Client: The target is an EfeO-type cupredoxin-like domain-containing protein from the Terrabacteria group. Its sequence is: MAFALPAACGGAGQPPTETLQAPESSAASGAPAASVPAAPGQTVQVRIVNFAFDPAELTIPAGTTVVWTNEDQAPHTVTSVDGSFRSDGNLATGDVYRFTFTTPGTFAYICAIHGSMKATVVVTSGRSY

My starting design is a 63-residue minibinder: QSFFFSKKEFKKIKQEIMLIATKLAEKFMKENGIEDPKILIAVSQATGKILNELEKLNDKANA

Folding the sequences together gives this model.
């Protein structure tokens, strides 16, 4: 029965880092590509620095969480053009905004304070019918 | 005794002044056809330095 296998898994000093990830399941790292076609979302960073979004064009698969961090002393926002996501007010220095993109598409966004700051997120689908 | 602003109130004031200063700098750039954000960055840095010094004085007044 699988019981012996779980015990071995629990007791093995196996390279599988048995307890390290703390996140027992939804840890979308490692080799999820093996059997999860819509692998648990990963996290990618966008820096808000020098009055720009870095990178200004980001391509991610659906399910990805994007984390914006404001590194400027000036406040900024993450404000989608189509209204599908918006930071909760202004991001001060060091503030973070997170959004998980689940719908494929191209999403333009700006800083609502500094309209010259523009960027896009391209969300790809792992499955297309 | 407290004379000016709490730390949280001053943080909001810094953000508002920074917002105003950088919006004015952006407006200046747009009106003059300047695409390079160099002025915007310089204004932000200079304003930030001034606000940080004022914050030190405000903290001292609240001590």
């Amino acid at each position: 029965m699988a019981f012996a296998l779980p015990a071995a898994c629990g007791g093995a000093g196996q390279p599988p880092t048995e307890t390290l990830q703390a996140p027992e399941s939804s840890a979308a790292s490692g080799a999820p590509a093996a059997s999860v076609p819509a692998a648990p979302g990963q996290t990618v960073q966008v820096r808000i620095v020098n009055f720009a979004f870095d990178p200004a064009e980001l391509t991610i698969p659906a399910g990805t969480t994007v984390v914006w961090t404001n590194e400027d002393q000036a406040p900024h926002t993450v404000t989608s053009v189509d209204g599908s996501f918006r930071s909760d007010g202004n991001l001060a220095t060091g503030d973070v905004y997170r959004f998980t993109f689940t719908t494929p598409g191209t999403f333009a966004y700006i800083c609502a304070i500094h309209g010259s700051m523009k960027a896009t997120v391209v969300v790809t689908s792992g499955r297309s019918y | 005794q407290s004379f000016f602003f709490s730390k949280k109130e001053f943080k909001k004031i810094k953000q508002e002044i920074m917002l105003i200063a950088t919006k004015l700098a952006e407006k200046f750039m747009k009106e003059n056809g300047i695409e390079d954000p160099k002025i915007l960055i310089a204004v932000s840095q200079a304003t930030g330095k001034i606000l940080n010094e004022l914050e030190k004085l405000n903290d001292k007044a609240n001590a």

What is the site like?

Consultant: It consists mostly of target loops, around Asn50 and Phe51, Asp72 to Pro75, and Ile113 to Ser116, faced by two binder helices. All structures and binding effects here are computed, not measured. Each trial is compared with the parent, the best design so far.

Client: Binder Ile41, in helix 2, rests against target Asn50. Is I41D a gain-of-affinity mutation?

Consultant: No, predicted affinity falls, and the complex cannot be modelled reliably. A short, charged side chain probably replaces that nonpolar contact poorly.

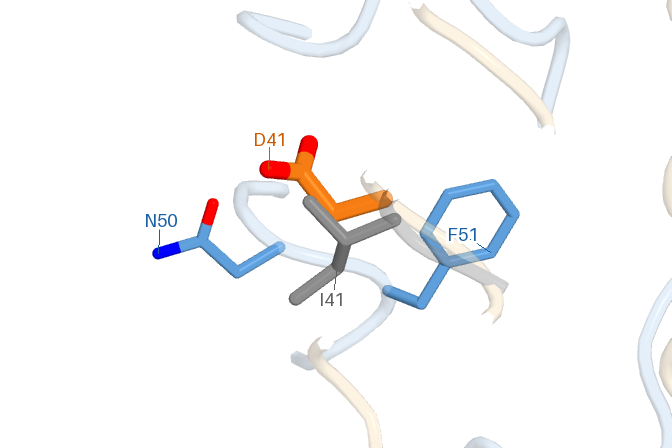
I41D near target Asn50 and Phe51, with the old side chain gray, the new one orange and target residues blue. In every panel, a dashed line is a polar contact in that particular model; some don't hold up in repeat predictions, and the text doesn't count them.

Client: Binder Ser44, also in helix 2, touches target Phe51. Might S44D be expected to bind more poorly?

Consultant: No, it should bind better, and it becomes the parent. Asp44 contacts target Phe51 and Gln73 and hydrogen-bonds to the backbone of Gln73 and Ala74. Those bonds seem to outweigh repulsion from nearby target Asp72. Binder Asn52 also gains a bond to Gln73, while binder Met18 and Thr22 lose packing against target Pro75 and His114, respectively.

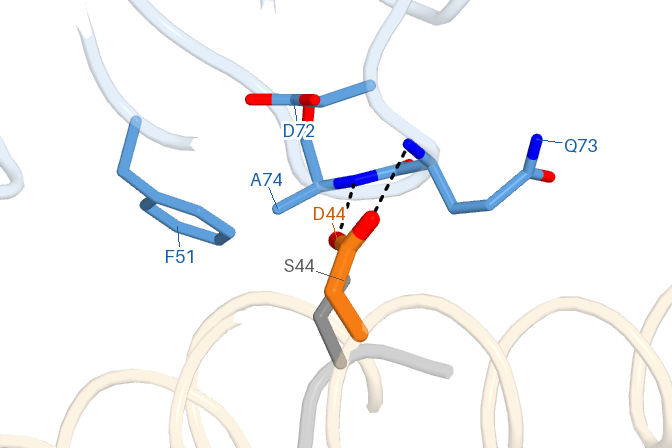
S44D with target Phe51, Asp72, Gln73 and Ala74.

Client: Binder Met18, in helix 1, lies against target Gln73 and Ala74. Can M18Q be regarded as beneficial?

Consultant: No, it is predicted to be highly detrimental. Glutamine reaches the same residues, but binder Asn52 loses its bond to Gln73. A polar amide may suit this spot less than methionine's flexible, nonpolar chain.

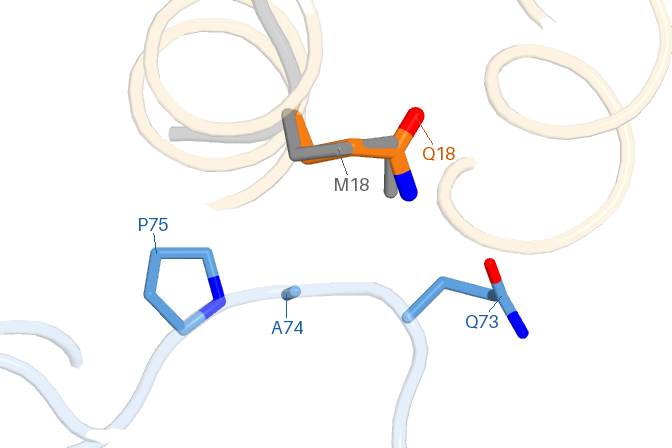
M18Q with target Gln73, Ala74 and Pro75.

Client: Return to binder Ile41, beside target Asn50, and report the expected outcome of I41Y.

Consultant: Binding is likely much impaired. Tyrosine still touches Asn50, so the contacts leave the loss unexplained. With aspartate also unfavorable, this position may prefer a moderately sized nonpolar residue.

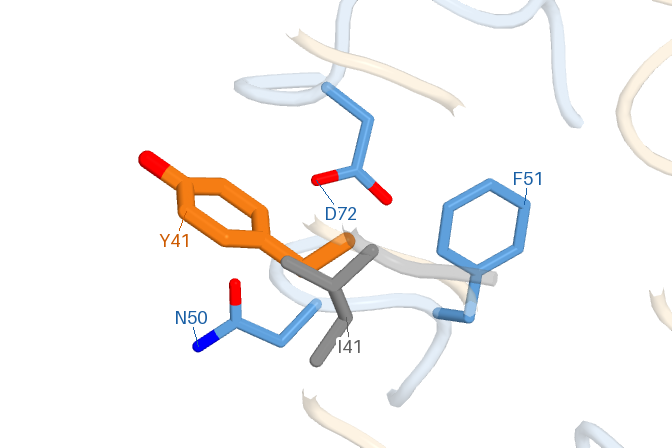
I41Y with target Asn50, Phe51 and Asp72.

Client: Binder Asp44 bonds to the target backbone at Gln73 and Ala74. Does D44A raise affinity?

Consultant: No, it lowers predicted affinity. Alanine keeps the contact with target Phe51 but cannot make those hydrogen bonds, and binder Asn52 also releases Gln73. Removing the charge near target Asp72 apparently does not compensate.

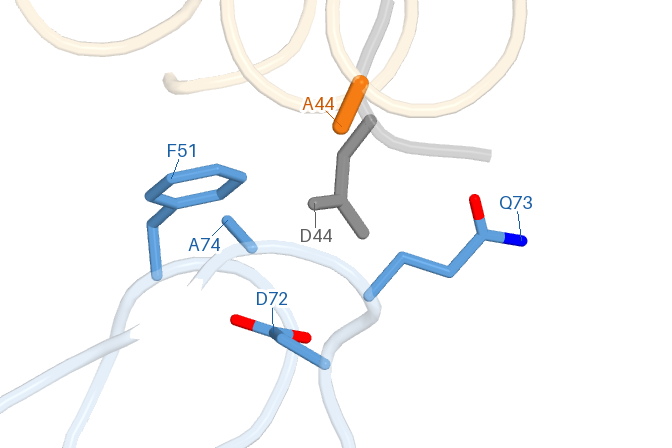
D44A with target Phe51, Asp72, Gln73 and Ala74.

Client: Binder Lys11, in helix 1, has no lasting target contact. Might K11R bind more poorly?

Consultant: No, predicted binding is similar. Arginine finds no steady partner either, so this exchange of positive side chains probably goes unfelt at the interface.

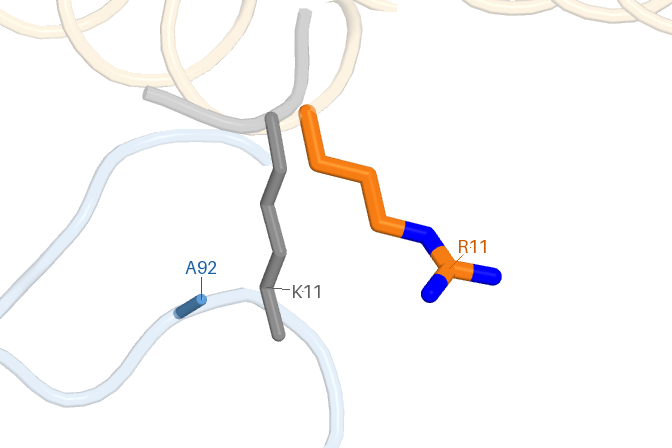
K11R with target Ala92.

Client: Binder Glu26, in helix 1, leans on target His114 and bonds to the Gly115 backbone. Is E26Q beneficial?

Consultant: No, it looks inconsequential in the predictions, so Glu26 stays. Glutamine drops the bond but keeps the His114 contact, suggesting that reach matters more here than charge.

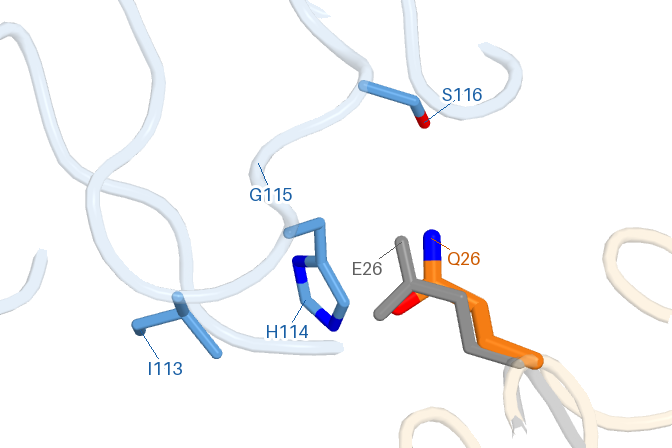
E26Q with target Ile113, His114, Gly115 and Ser116.

Client: What is expected of D44T, at the binder aspartate that bonds to target Gln73 and Ala74?

Consultant: Much weaker predicted binding, with no dependable placement on the target. Threonine presumably cannot reproduce aspartate's bonds. Since alanine costs less, branching close to the helix backbone may add a further penalty.

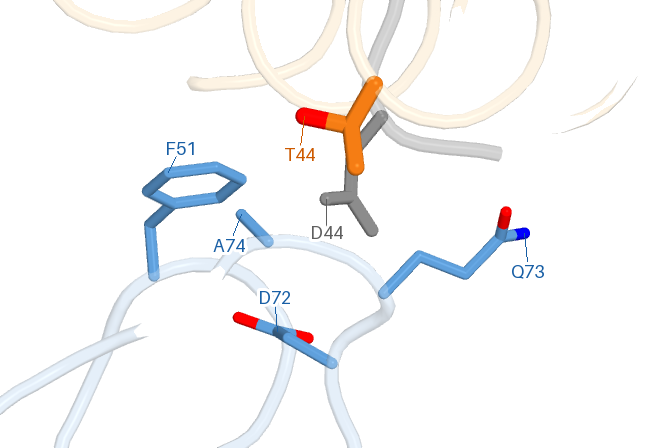
D44T with target Phe51, Asp72, Gln73 and Ala74.

Client: Binder Gln15 touches target Ala92, Glu26 meets target His114 and Gly115, and Asp44 holds the target's Gln73 loop. Do Q15L, E26L and D44M together gain affinity?

Consultant: No, predicted affinity drops sharply, and the binding arrangement is uncertain. All three exchange polar groups for nonpolar ones. Losing Asp44 is a plausible contributor, given the earlier trials, but the effects cannot be separated.

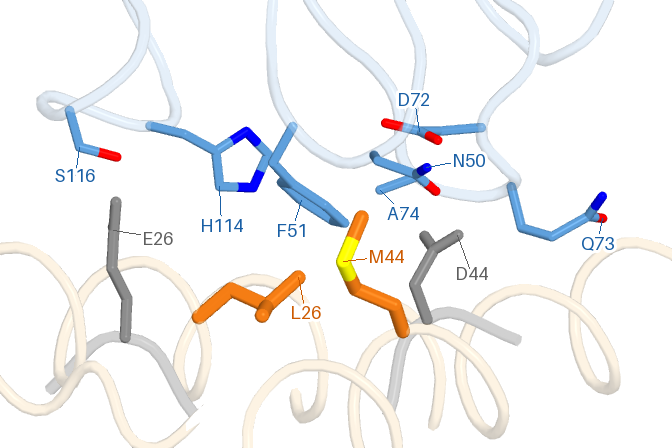
D44M and E26L, with the variant overlaid on the parent's pose, near target Phe51, Gln73, His114 and Ser116.

Client: Binder Pro37 sits in a loop, without steady target contact. Might P37K bind more poorly?

Consultant: No, better binding is expected, and this becomes the parent. Lys37 hydrogen-bonds to the backbone of target Phe51. Its long side chain probably adds an attachment by offering a donor that proline lacks.

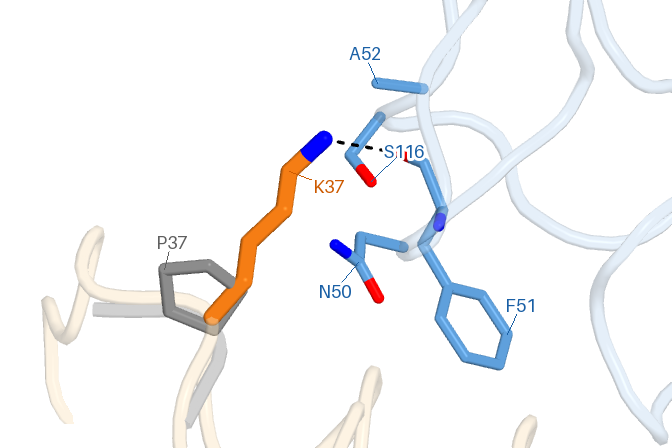
P37K with target Asn50, Phe51, Ala52 and Ser116.

Client: Binder Leu40, in helix 2, nestles against target Phe51. Would L40F benefit engagement?

Consultant: No, the predictions make it strongly detrimental. Phenylalanine still meets Phe51, and the contacts show no clear cause. A rigid ring may fit poorly where leucine sits.

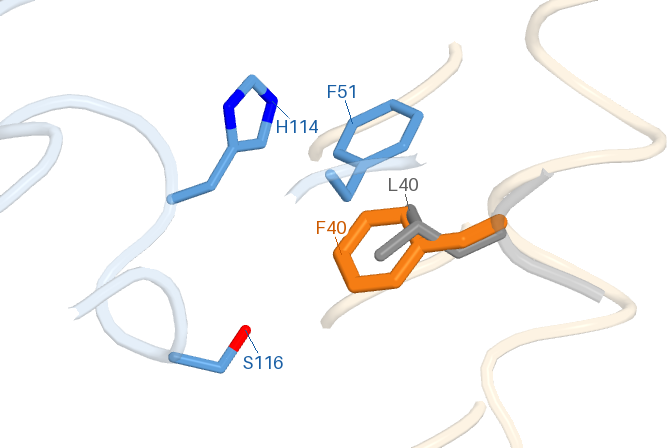
L40F with target Phe51, His114 and Ser116.

Client: Binder Gln15 touches target Ala92, while binder Lys37 and Asn52 bond to target Phe51 and Gln73, respectively. Report the expected outcome of Q15P, K37G and N52Y together.

Consultant: Binding is likely far poorer, and no trustworthy complex emerges. Proline can disrupt helix 1, glycine removes the lysine's donor, and tyrosine replaces a small amide with a ring. Any of these could contribute.

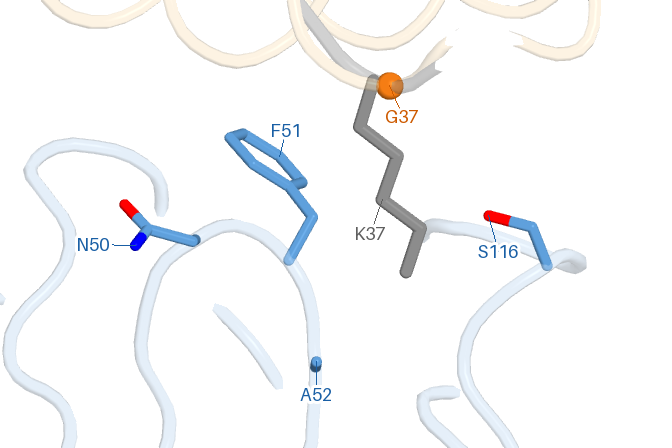
K37G with target Asn50, Phe51, Ala52 and Ser116.

Client: Take binder Gln15 alone, against target Ala92. Is Q15S a gain-of-affinity mutation?

Consultant: No, predicted affinity is about unchanged, so the parent stays. Serine only grazes target Pro75 and Ala92, while binder Lys14 gains a hydrogen bond to target Gln73. The glutamine's contact seems dispensable, or the new bond offsets its loss.

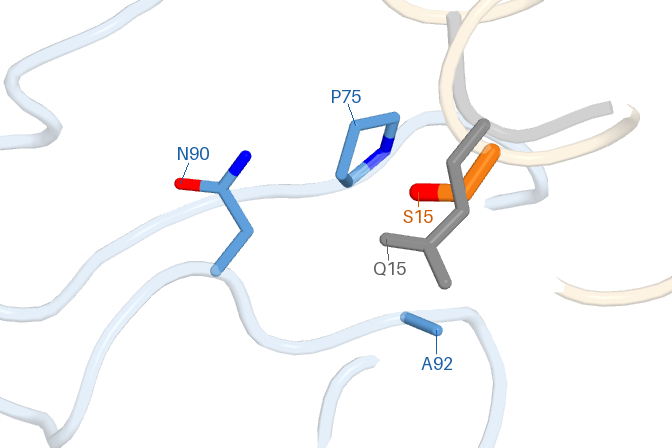
Q15S with target Pro75, Asn90 and Ala92.

Client: In this parent, binder Glu26 contacts target His114 and bonds to Gly115 and Ser116. Might E26S bind more poorly?

Consultant: Yes, poorer binding is expected. Serine loses those bonds and hardly reaches His114. Since glutamine is tolerated, the likely problem is the shorter side chain.

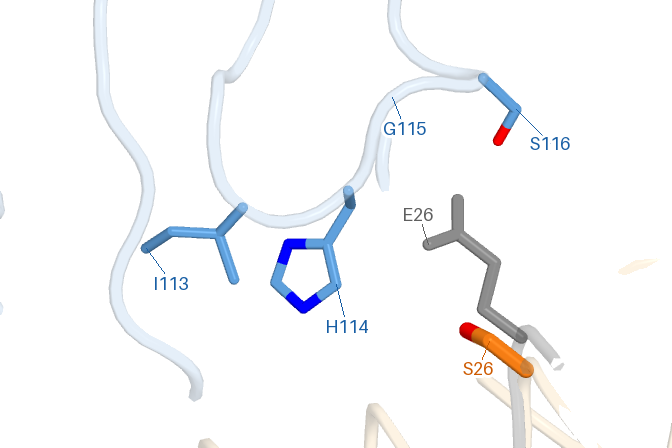
E26S with target Ile113, His114, Gly115 and Ser116.

Client: Along helix 1, binder Gln15 touches target Ala92, Leu19 covers target Pro75 and Ile113, and Lys23 also meets Ile113. Are Q15S, L19V and K23L beneficial together?

Consultant: Yes, they are predicted to help, and all three enter the parent. Val19 keeps both nonpolar contacts, Ser15 brushes target Pro75 and Asn90, and Leu23 skims target Ile113 and His114. Binder Lys14 bonds to target Gln73, while Glu26 gives up its bonds to the target backbone. Smaller side chains may seat the helix better. Q15S alone makes little difference, so the gain probably involves L19V, K23L or the combination.

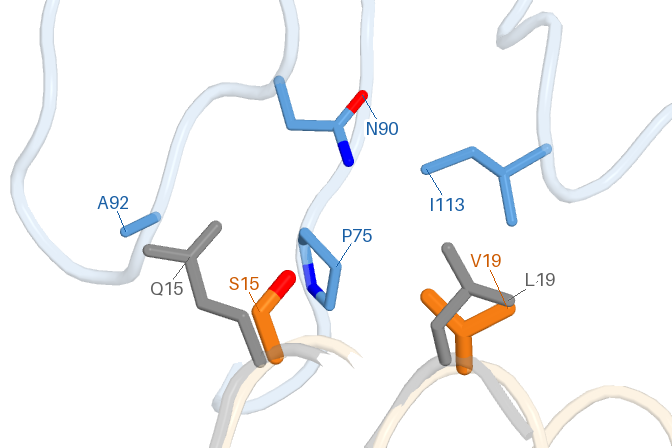
L19V and Q15S with target Pro75, Asn90, Ala92 and Ile113.

Client: Binder Leu23 skims target Ile113 and His114, Glu26 contacts His114 and bonds to target Ser116, and Lys37 bonds to target Phe51. How should L23F, E26A and K37L compare with the parent?

Consultant: Predicted binding is much worse. Phe23 makes only light contact, Ala26 has no steady partner, and Leu37 just grazes target Asn50. Losing the hydrogen bonds at both positions is a likely reason, though no single mutation can be blamed.

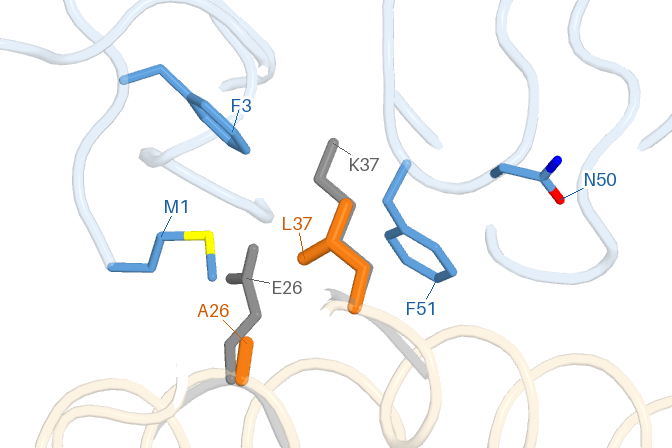
K37L and E26A, with the old binder overlaid on the new pose, near target Met1, Phe3, Asn50 and Phe51.

Client: Binder Met18 still lies against target Gln73 and Ala74. Does M18V improve affinity?

Consultant: No, it greatly reduces predicted affinity. Valine touches both residues, but neighboring binder Val19 loses contact with target Ile113. Valine is nonpolar but short, and glutamine is long but polar, so this position may need both length and nonpolar character.

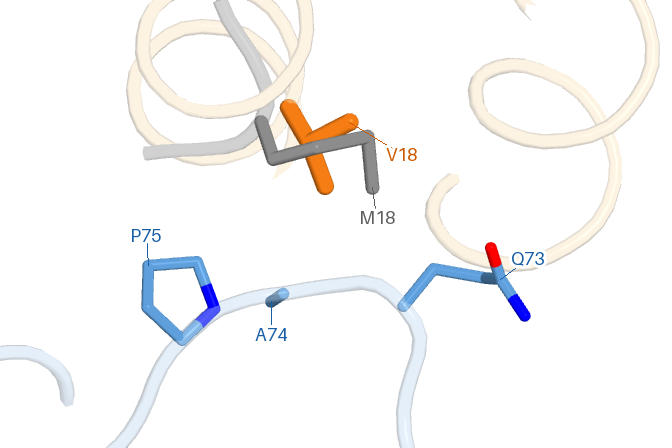
M18V with target Gln73, Ala74 and Pro75.

Client: Which design is best overall?

Consultant: The one carrying Q15S, L19V, K23L, P37K and S44D. It is predicted to bind far better than the start, with a confidently modelled interface. Its sequence is: QSFFFSKKEFKKIKSEIMVIATLLAEKFMKENGIEDKKILIAVDQATGKILNELEKLNDKANA

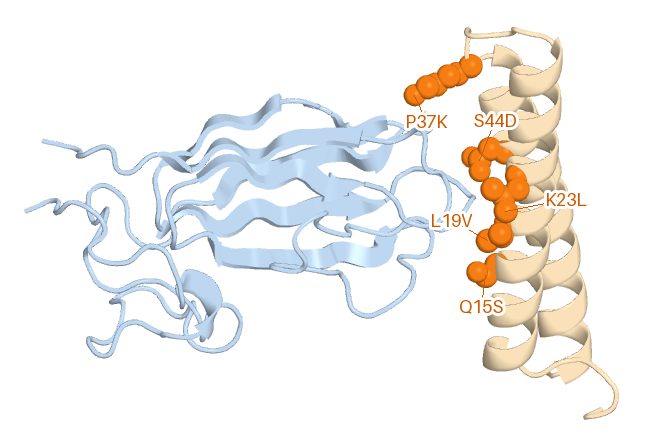
The final complex, with the target pale blue, the binder pale orange and side chains that differ from the start as orange spheres.

Client: What does this target want from a binder?

Consultant: The predictions favor nonpolar side chains of the right shape, combined with hydrogen bonds to the target's loop backbone. Binder Asp44 bonds to target Gln73 and Ala74 despite the nearby negative charge, and binder Lys37 reaches the backbone of target Phe51. Binder Met18 covers target Gln73 and Ala74, Leu40 meets target Phe51, and Ile41 meets target Asn50. Position 26 favors a long polar residue, glutamate or glutamine, reaching target His114.

Binder Val19, against target Pro75 and Ile113, is favored as part of a set with Ser15 and Leu23. Binder Thr22 bonds to target His114, and binder Lys14 and Asn52 to target Gln73, though none is varied alone.

The predictions argue against aromatic rings at binder positions 40 and 41, aspartate at 41, glutamine or valine at 18, serine at 26, and alanine or threonine in place of Asp44.